Designing a minibinder against LptC

The target is LptC from Siphonobacter, the periplasmic protein of the ABC transporter system that exports lipopolysaccharide. The binder is a 67-residue miniprotein with three helices.

Target sequence: MKKLVYLLPLVLFFACQSPQRPDDFKAPYYDLKGYIDAQIIDLNRTKPLVRKDAIVNEENETLITQKIDWSKELELFVQADINKPAFTQSYFVDTLSTRTISYRLRKGENLPVQYMEVITDAQGKLEKIKATLLDKNYLFESERILTLESKNGRLSAYQIEGFQQLFMGEPKPFKVTAIVQ

Starting binder: MTEEEFKKIDKSKSDEELEKELEFLNKVFYVTLTSAFSDSGEKILEVVDEELEEFDEFIEELKELKQ

Here is the predicted structure of the unmutated complex.
């Protein structure tokens, strides 16, 4: 049973079932998936030391390690990517400053990412992303706030914070903060 | 939402629709825990395992209601 969940790439097939993008496709939104895919390749090769602080159900832990499967570690940030042909009409785009763009889900749309803010540094490289994800139906509610920081094109920190609540259950809060050294 | 409201909504779902909602729940809930804590230590993994067991029991209970 749990090994069938291992086929998660297949579960995302509608989001990734579009034919290969035409060569002339221009993404209307920030390409978070592209950034994450590049980081996974680099971080799996370089294997940097990471300090992780985790909190779940009142238990906490600090771990310092070089043994991280970055594909798994950053999977939630891949899920936050909104730069997809199907979503080209789903978000308002606001230029908040020369370095800050925000994306807000249009009313009536039913997509996980409610809000994403992208900040670039003075050289135009990614500095920070913050995204709010909401997944909800009559069975459960999940809210996740994802934060990612980058320096000189390299991931320097990330945070995942939120809660999940099954129907008739208690809200289960969680938080993970990671600093790449 | 009350248990009565939940039962009314659940009764209105076709078996096919319920299966899709369970698949959605499983994808979000399970992946969130297994990704966020994928390289955690023993104490954290024990808590995650307990939450995943509670989740599996919830899913099993809902599947039994389809009978």
């Amino acid at each position: 049973m749990k090994k069938l969940v291992y086929l998660l790439p297949l579960v995302l097939f509608f989001a990734c079932q579009s034919p290969q993008r035409p060569d002339d496709f221009k993404a209307p939104y920030y390409d978070l998936k592209g950034y994450i895919d590049a980081q996974i390749i680099d971080l799996n090769r370089t294997k940097p030391l990471v300090r992780k602080d985790a909190i779940v159900n009142e238990e906490n832990e600090t771990l310092i390690t070089q043994k991280i499967d970055w594909s798994k570690e950053l999977e939630l940030f891949v899920q936050a990517d909104i730069n997809k042909p199907a979503f080209t009409q789903s978000y308002f785009v606001d230029t908040l400053s020369t370095r800050t763009i925000s994306y807000r889900l249009r009313k009536g749309e039913n997509l996980p990412v409610q809000y994403m803010e992208v900040i670039t540094d003075a050289q135009g490289k990614l500095e920070k992303i913050k995204a709010t994800l909401l997944d909800k139906n009559y069975l459960f509610e999940s809210e996740r706030i994802l934060t990612l920081e980058s320096k000189n094109g390299r991931l320097s920190a990330y945070q995942i914070e939120g809660f999940q609540q099954l129907f008739m259950g208690e809200p289960k809060p969680f938080k993970v903060t990671a600093i790449v050294q | 939402m009350t248990e009565e409201e939940f039962k009314k909504i659940d009764k209105s779902k076709s078996d096919e629709e319920l299966e899709k909602e369970l698949e959605f729940l499983n994808k979000v809930f399970y992946v969130t825990l297994t990704s966020a804590f994928s390289d955690s230590g023993e104490k954290i993994l024990e808590v995650v395992d307990e939450e995943l067991e509670e989740f599996d029991e919830f899913i099993e209970e809902l599947k039994e209601l389809k009978q």

The target's site is built around strands that display nonpolar side chains, including V56, F140, L166 and F174. Beside them lie loops carrying Y138, L139 and F167, and a largely polar helical stretch from K72 to Q79. All structures here are computed rather than measured, so every effect on binding is a prediction.

1. What does D39A, in the loop between the binder's second and third helices, do to the starting design? Result: predicted binding is stronger. The aspartate touches target I68 and hydrogen-bonds to the backbone of D69, but it also sits near the negative charge of target E73. Alanine gives up those contacts and makes a backbone hydrogen bond to target K52. Binder A36 also bonds to K52, and binder S35 gains bonds to the backbone of target E75 and L76. Removing the charge repulsion probably lets this segment settle. D39A is carried forward as the running best.

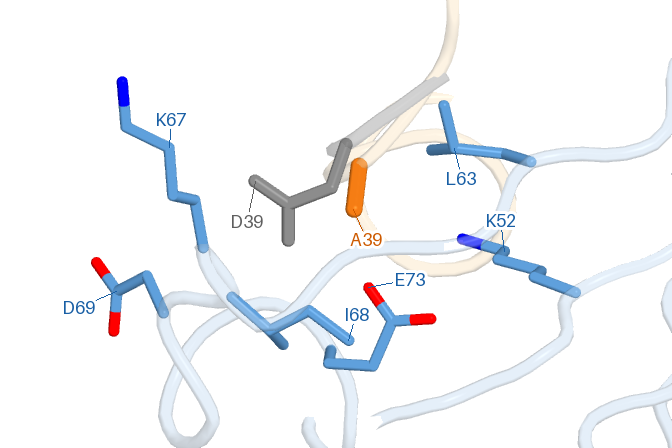
D39A is shown with the old side chain in gray, the new one in orange and target residues, including K52, I68, D69 and E73, in blue. Only one of the repeated predictions is pictured each time, with dashes for its possible hydrogen bonds; some don't hold up in repeat predictions, and the text doesn't count them.

2. How does the neighboring loop change S38M fare? Result: predicted binding is about the same. Serine rests against target K72 and hydrogen-bonds to E73, while methionine finds no lasting partner. New contacts from binder E21 and F24 to target N137 may offset the loss. The running best keeps S38.

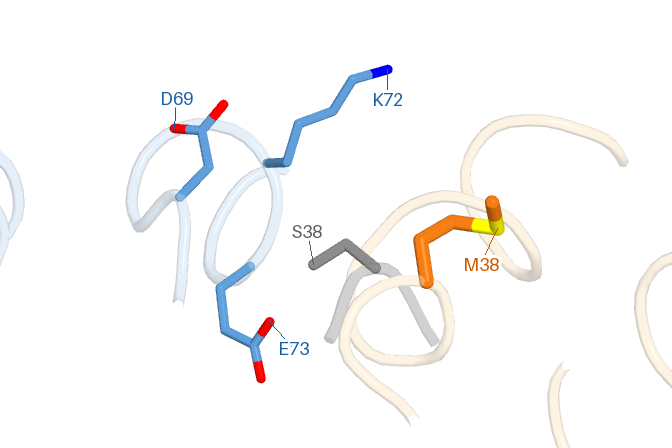
S38M is shown with target D69, K72 and E73.

3. What happens when E21K reverses a charge in the binder's second helix? Result: the predicted effect is neutral. Glutamate hydrogen-bonds to target N137 and lies against Y138, and lysine keeps only the Y138 contact. Neither that bond nor the sign of the charge seems decisive, and the change is set aside.

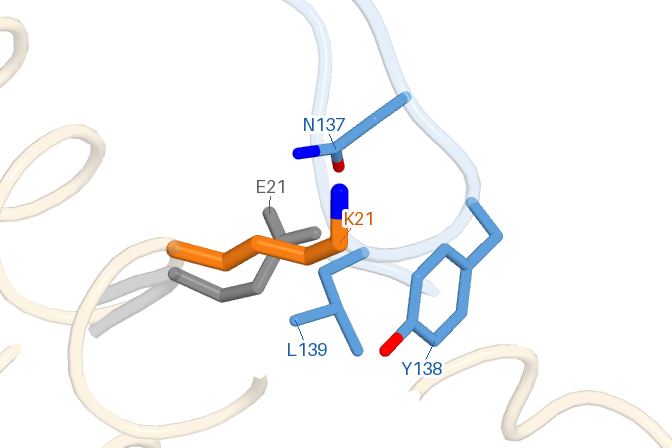
E21K is shown with target N137, Y138 and L139.

4. One turn along the same helix, what is the effect of L25E? Result: predicted binding is far weaker. Leucine sits among target L139, F140 and L166. Glutamate still touches the first two but loses L166, and binder F6 and D10 lose their hold on target L139 and Y138, respectively. The likely cost is placing a charge in a nonpolar patch, where it sheds water without gaining a partner. L25 stays.

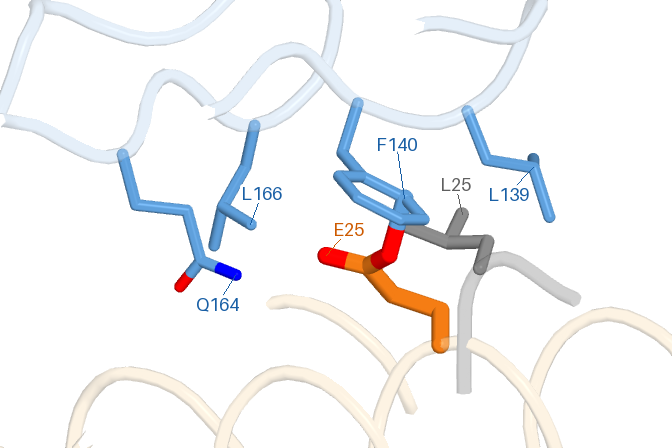
L25E is shown with target L139, F140, Q164 and L166.

5. Does it matter if V31L lengthens a nonpolar side chain in the second helix? Result: there is little predicted difference. Valine only grazes target E75 and Q79, whereas leucine lies against both and reaches L76. Meanwhile, binder S35 loses its bond to the E75 backbone, so gain and loss may cancel. The running best is unchanged.

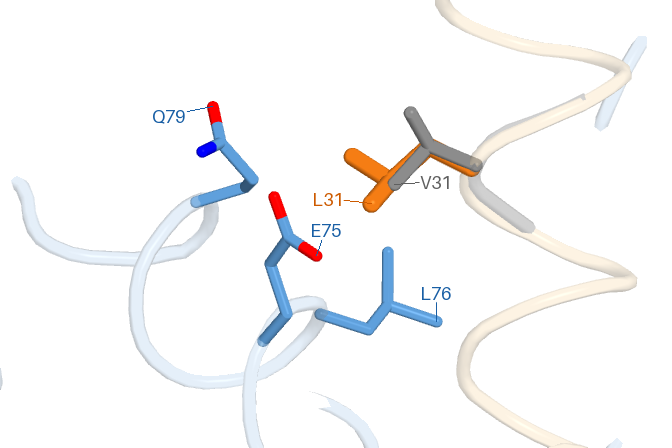
V31L is shown with target E75, L76 and Q79.

6. What follows from D10V in the binder's first helix? Result: the change is predicted to stabilize the complex. Aspartate touches and hydrogen-bonds to target Y138, which valine hardly reaches. Binder E21 shifts its hydrogen bond from target N137 to Y138, while binder E3 and F29 gain contacts with target M168 and F140, respectively. Other contacts go, including the backbone bond from F29 to target Q164. The benefit may come from this wider adjustment, since valine's own contact does not explain it. D10V joins D39A in the running best.

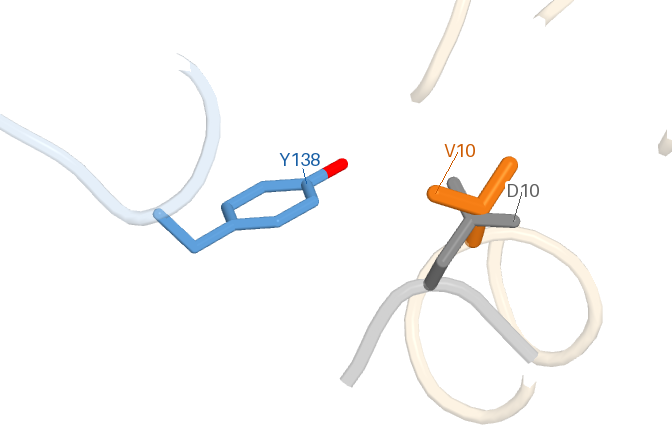
D10V is shown with target Y138.

7. What if E21D shortens the binder's side chain at position 21 while keeping its charge? Result: predicted binding holds steady. Aspartate touches and hydrogen-bonds to target Y138 just as glutamate now does, so either length appears to serve. E21 is retained.

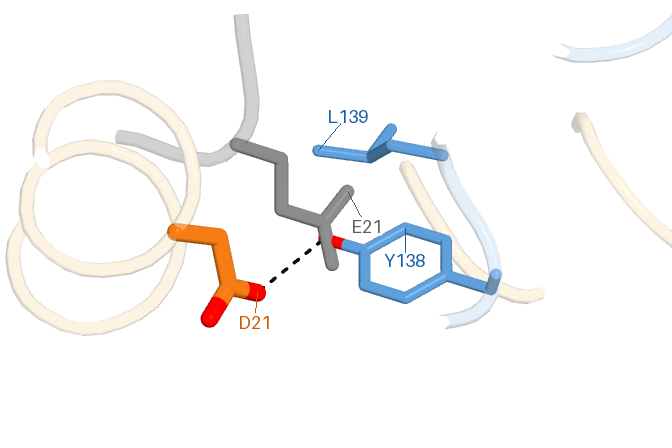
E21D is shown with target Y138 and L139.

8. How does K27H, also in the second helix, compare with the running best? Result: the predicted effect is negligible. Lysine brushes target Q79, and histidine forms a hydrogen bond with it. A bond at the edge of an interface often just replaces one to water, which may be why this one adds little. The change is not kept.

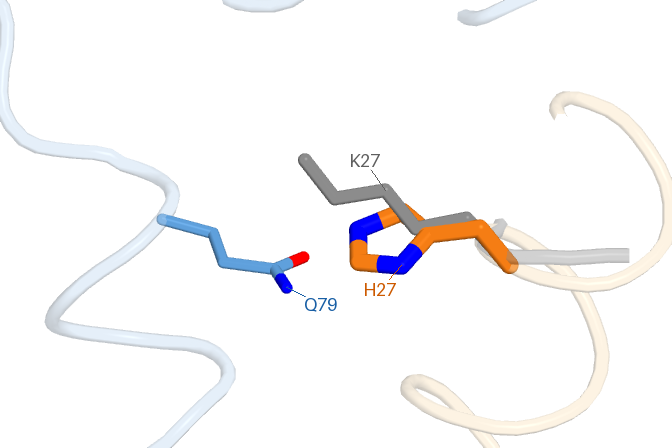
K27H is shown with target Q79.

9. What comes of E54M in the binder's third helix? Result: predicted binding is neither stronger nor weaker. Glutamate forms a salt bridge with target K172, while methionine only skims K172 and L166. Contacts along the binder's second helix also shift, with both gains and losses. The salt bridge seems dispensable, but E54 remains in the running best.

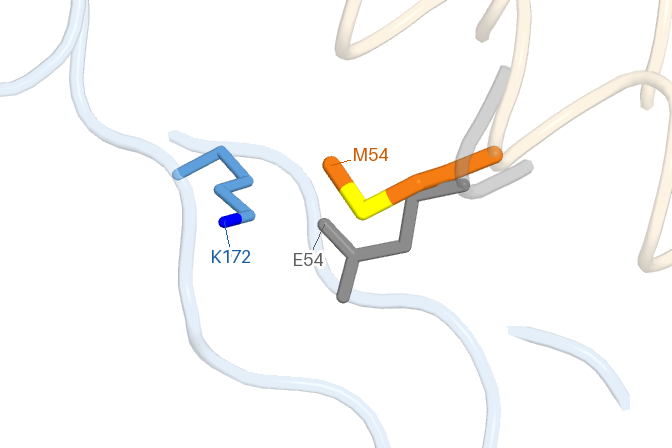
E54M is shown with target K172.

10. Back at binder position 25, what does L25A do? Result: predicted binding is essentially unchanged. Alanine keeps the contact with target F140 but no longer reaches L139 or L166. Read alongside trial 4, this suggests that glutamate's penalty comes from its charge rather than from the missing leucine contacts. The running best keeps leucine.

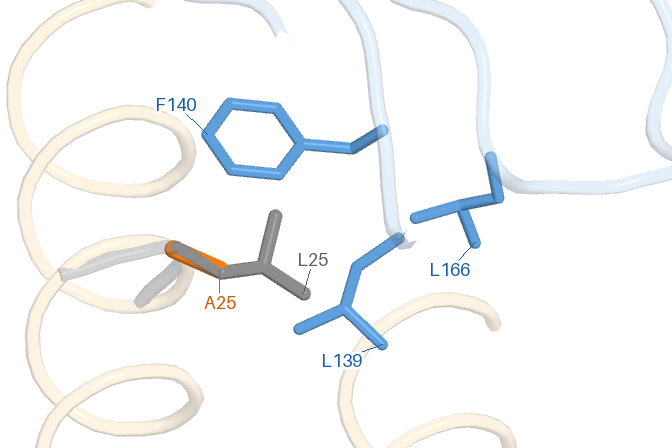
L25A is shown with target L139, F140 and L166.

11. How does the complex respond to S35W, near the end of the second helix? Result: the change is predicted to destabilize the complex. Serine hydrogen-bonds to the backbone of target K72, E73, E75 and L76. Tryptophan leans on K72 and E75 but makes none of those bonds, and binder A36 loses contact with target I160. A small hydroxyl probably fits against this backbone in a way that a bulky ring cannot. S35 stays.

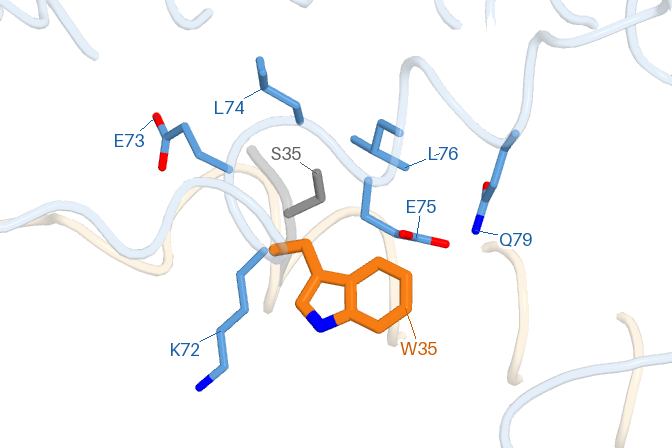
S35W is shown with target K72 through L76 and Q79.

12. What happens when F6M replaces an aromatic ring in the first helix? Result: the predicted effect is neutral. Methionine meets the same target residues as phenylalanine, namely Y138, L139 and F167. A flexible nonpolar chain apparently covers this patch about as well as a ring does. The change is left out.

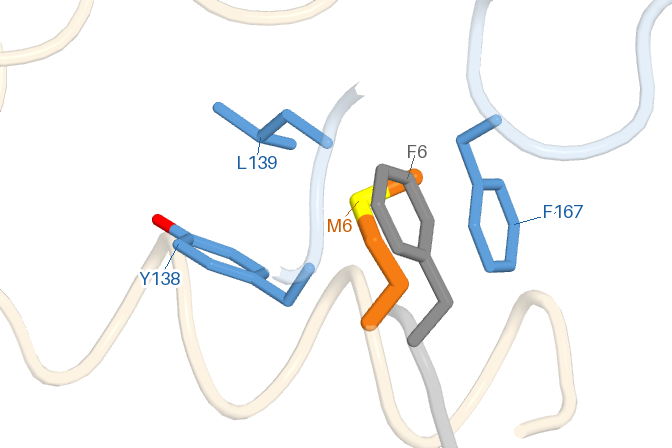
F6M is shown with target Y138, L139 and F167.

13. What does adding a hydroxyl to the binder's loop with A39S do? Result: predicted binding stays level. Alanine makes backbone hydrogen bonds to target K52 and E73 in the running best, while serine bonds to E73 alone. Both are small and uncharged, which fits the idea that the original aspartate's charge is the drawback here. A39 is retained.

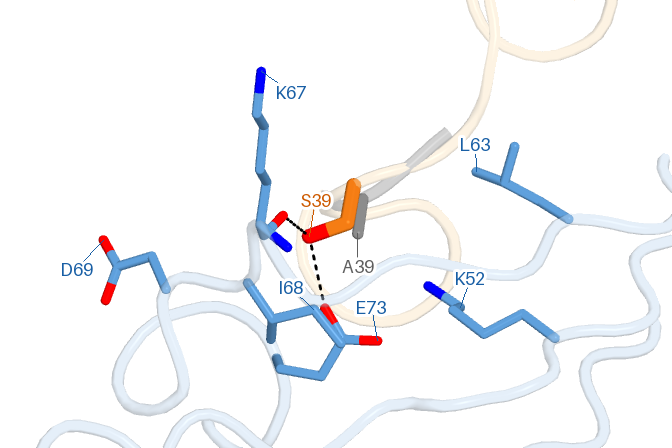
A39S is shown with target residues including K52, I68, D69 and E73.

14. How does F37M fare at the end of the second helix? Result: no clear change in binding is predicted. Phenylalanine covers target A54, V56, F174 and V176, and methionine keeps only V56 and F174. Those remaining nonpolar contacts may be enough, perhaps helped by new backbone bonds from binder K27 and F29 to target Q79 and Q164. F37 stays.

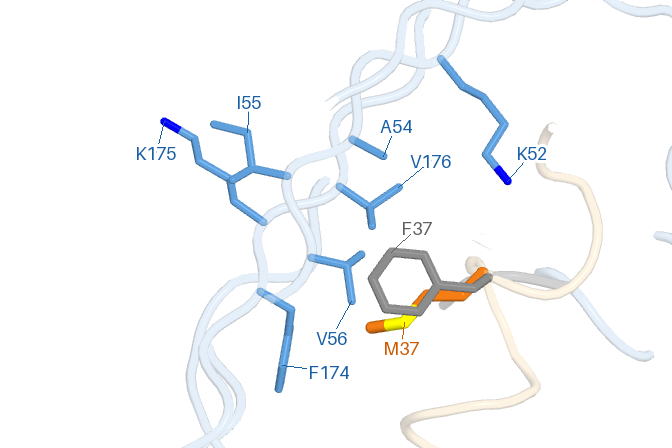
F37M is shown with target residues including A54, V56, F174 and V176.

15. What is the effect of F55V, which shrinks a side chain in the third helix? Result: the predicted effect is positive. Phenylalanine presses against target L166, which valine scarcely meets, and binder F29 loses its contact with target Q165. The contacts do not explain the gain, though a smaller side chain might ease crowding. F55V is carried forward.

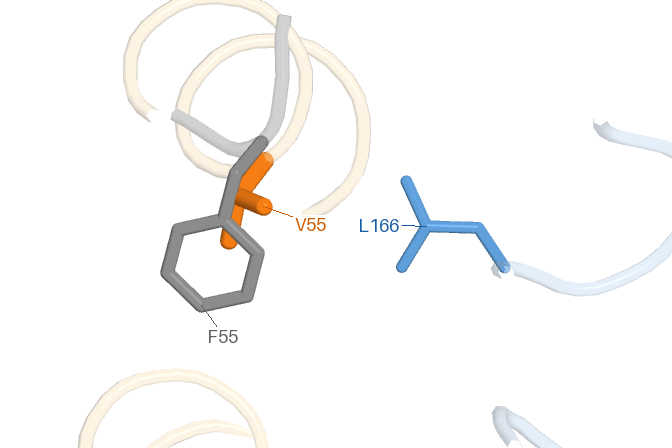
F55V is shown with target L166.

The best design overall combines D39A, D10V and F55V. Its predicted binding is far stronger than that of the starting binder, and its interface is modeled with confidence.

Final binder: MTEEEFKKIVKSKSDEELEKELEFLNKVFYVTLTSAFSASGEKILEVVDEELEEVDEFIEELKELKQ

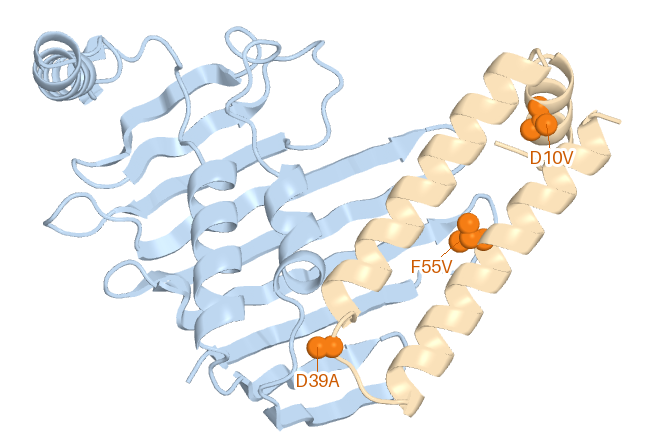
The final complex is shown with the target in pale blue, the binder in pale orange and the side chains changed by D10V, D39A and F55V as orange spheres.

The predictions favor a binder whose second helix lays a nonpolar face across the target's strands. Binder F24, L25, V28 and F29 cover the region around target F140, and binder F37 covers target V56 and F174. On the flanks, binder F6 meets target Y138, L139 and F167, binder I44 and V47 meet target V56, and binder F58 meets target L166. Where tested, the exact nonpolar side chain is flexible: methionine serves at binder positions 6 and 37, alanine at 25 and leucine at 31.

Among the polar contacts, the predictions favor a small hydrogen-bonding residue at binder position 35, against the backbone of the target's helix. Binder T32 also bonds to target R144 and Q164, although no trial tests it. Binder position 39 does best with a small, uncharged side chain, and valine is preferred over aspartate at 10 and over phenylalanine at 55. Extra contacts at the rim bring little predicted benefit. The main things to avoid are a negative charge in the nonpolar patch at binder position 25, an acid at 39 beside target E73, and a bulky ring at 35.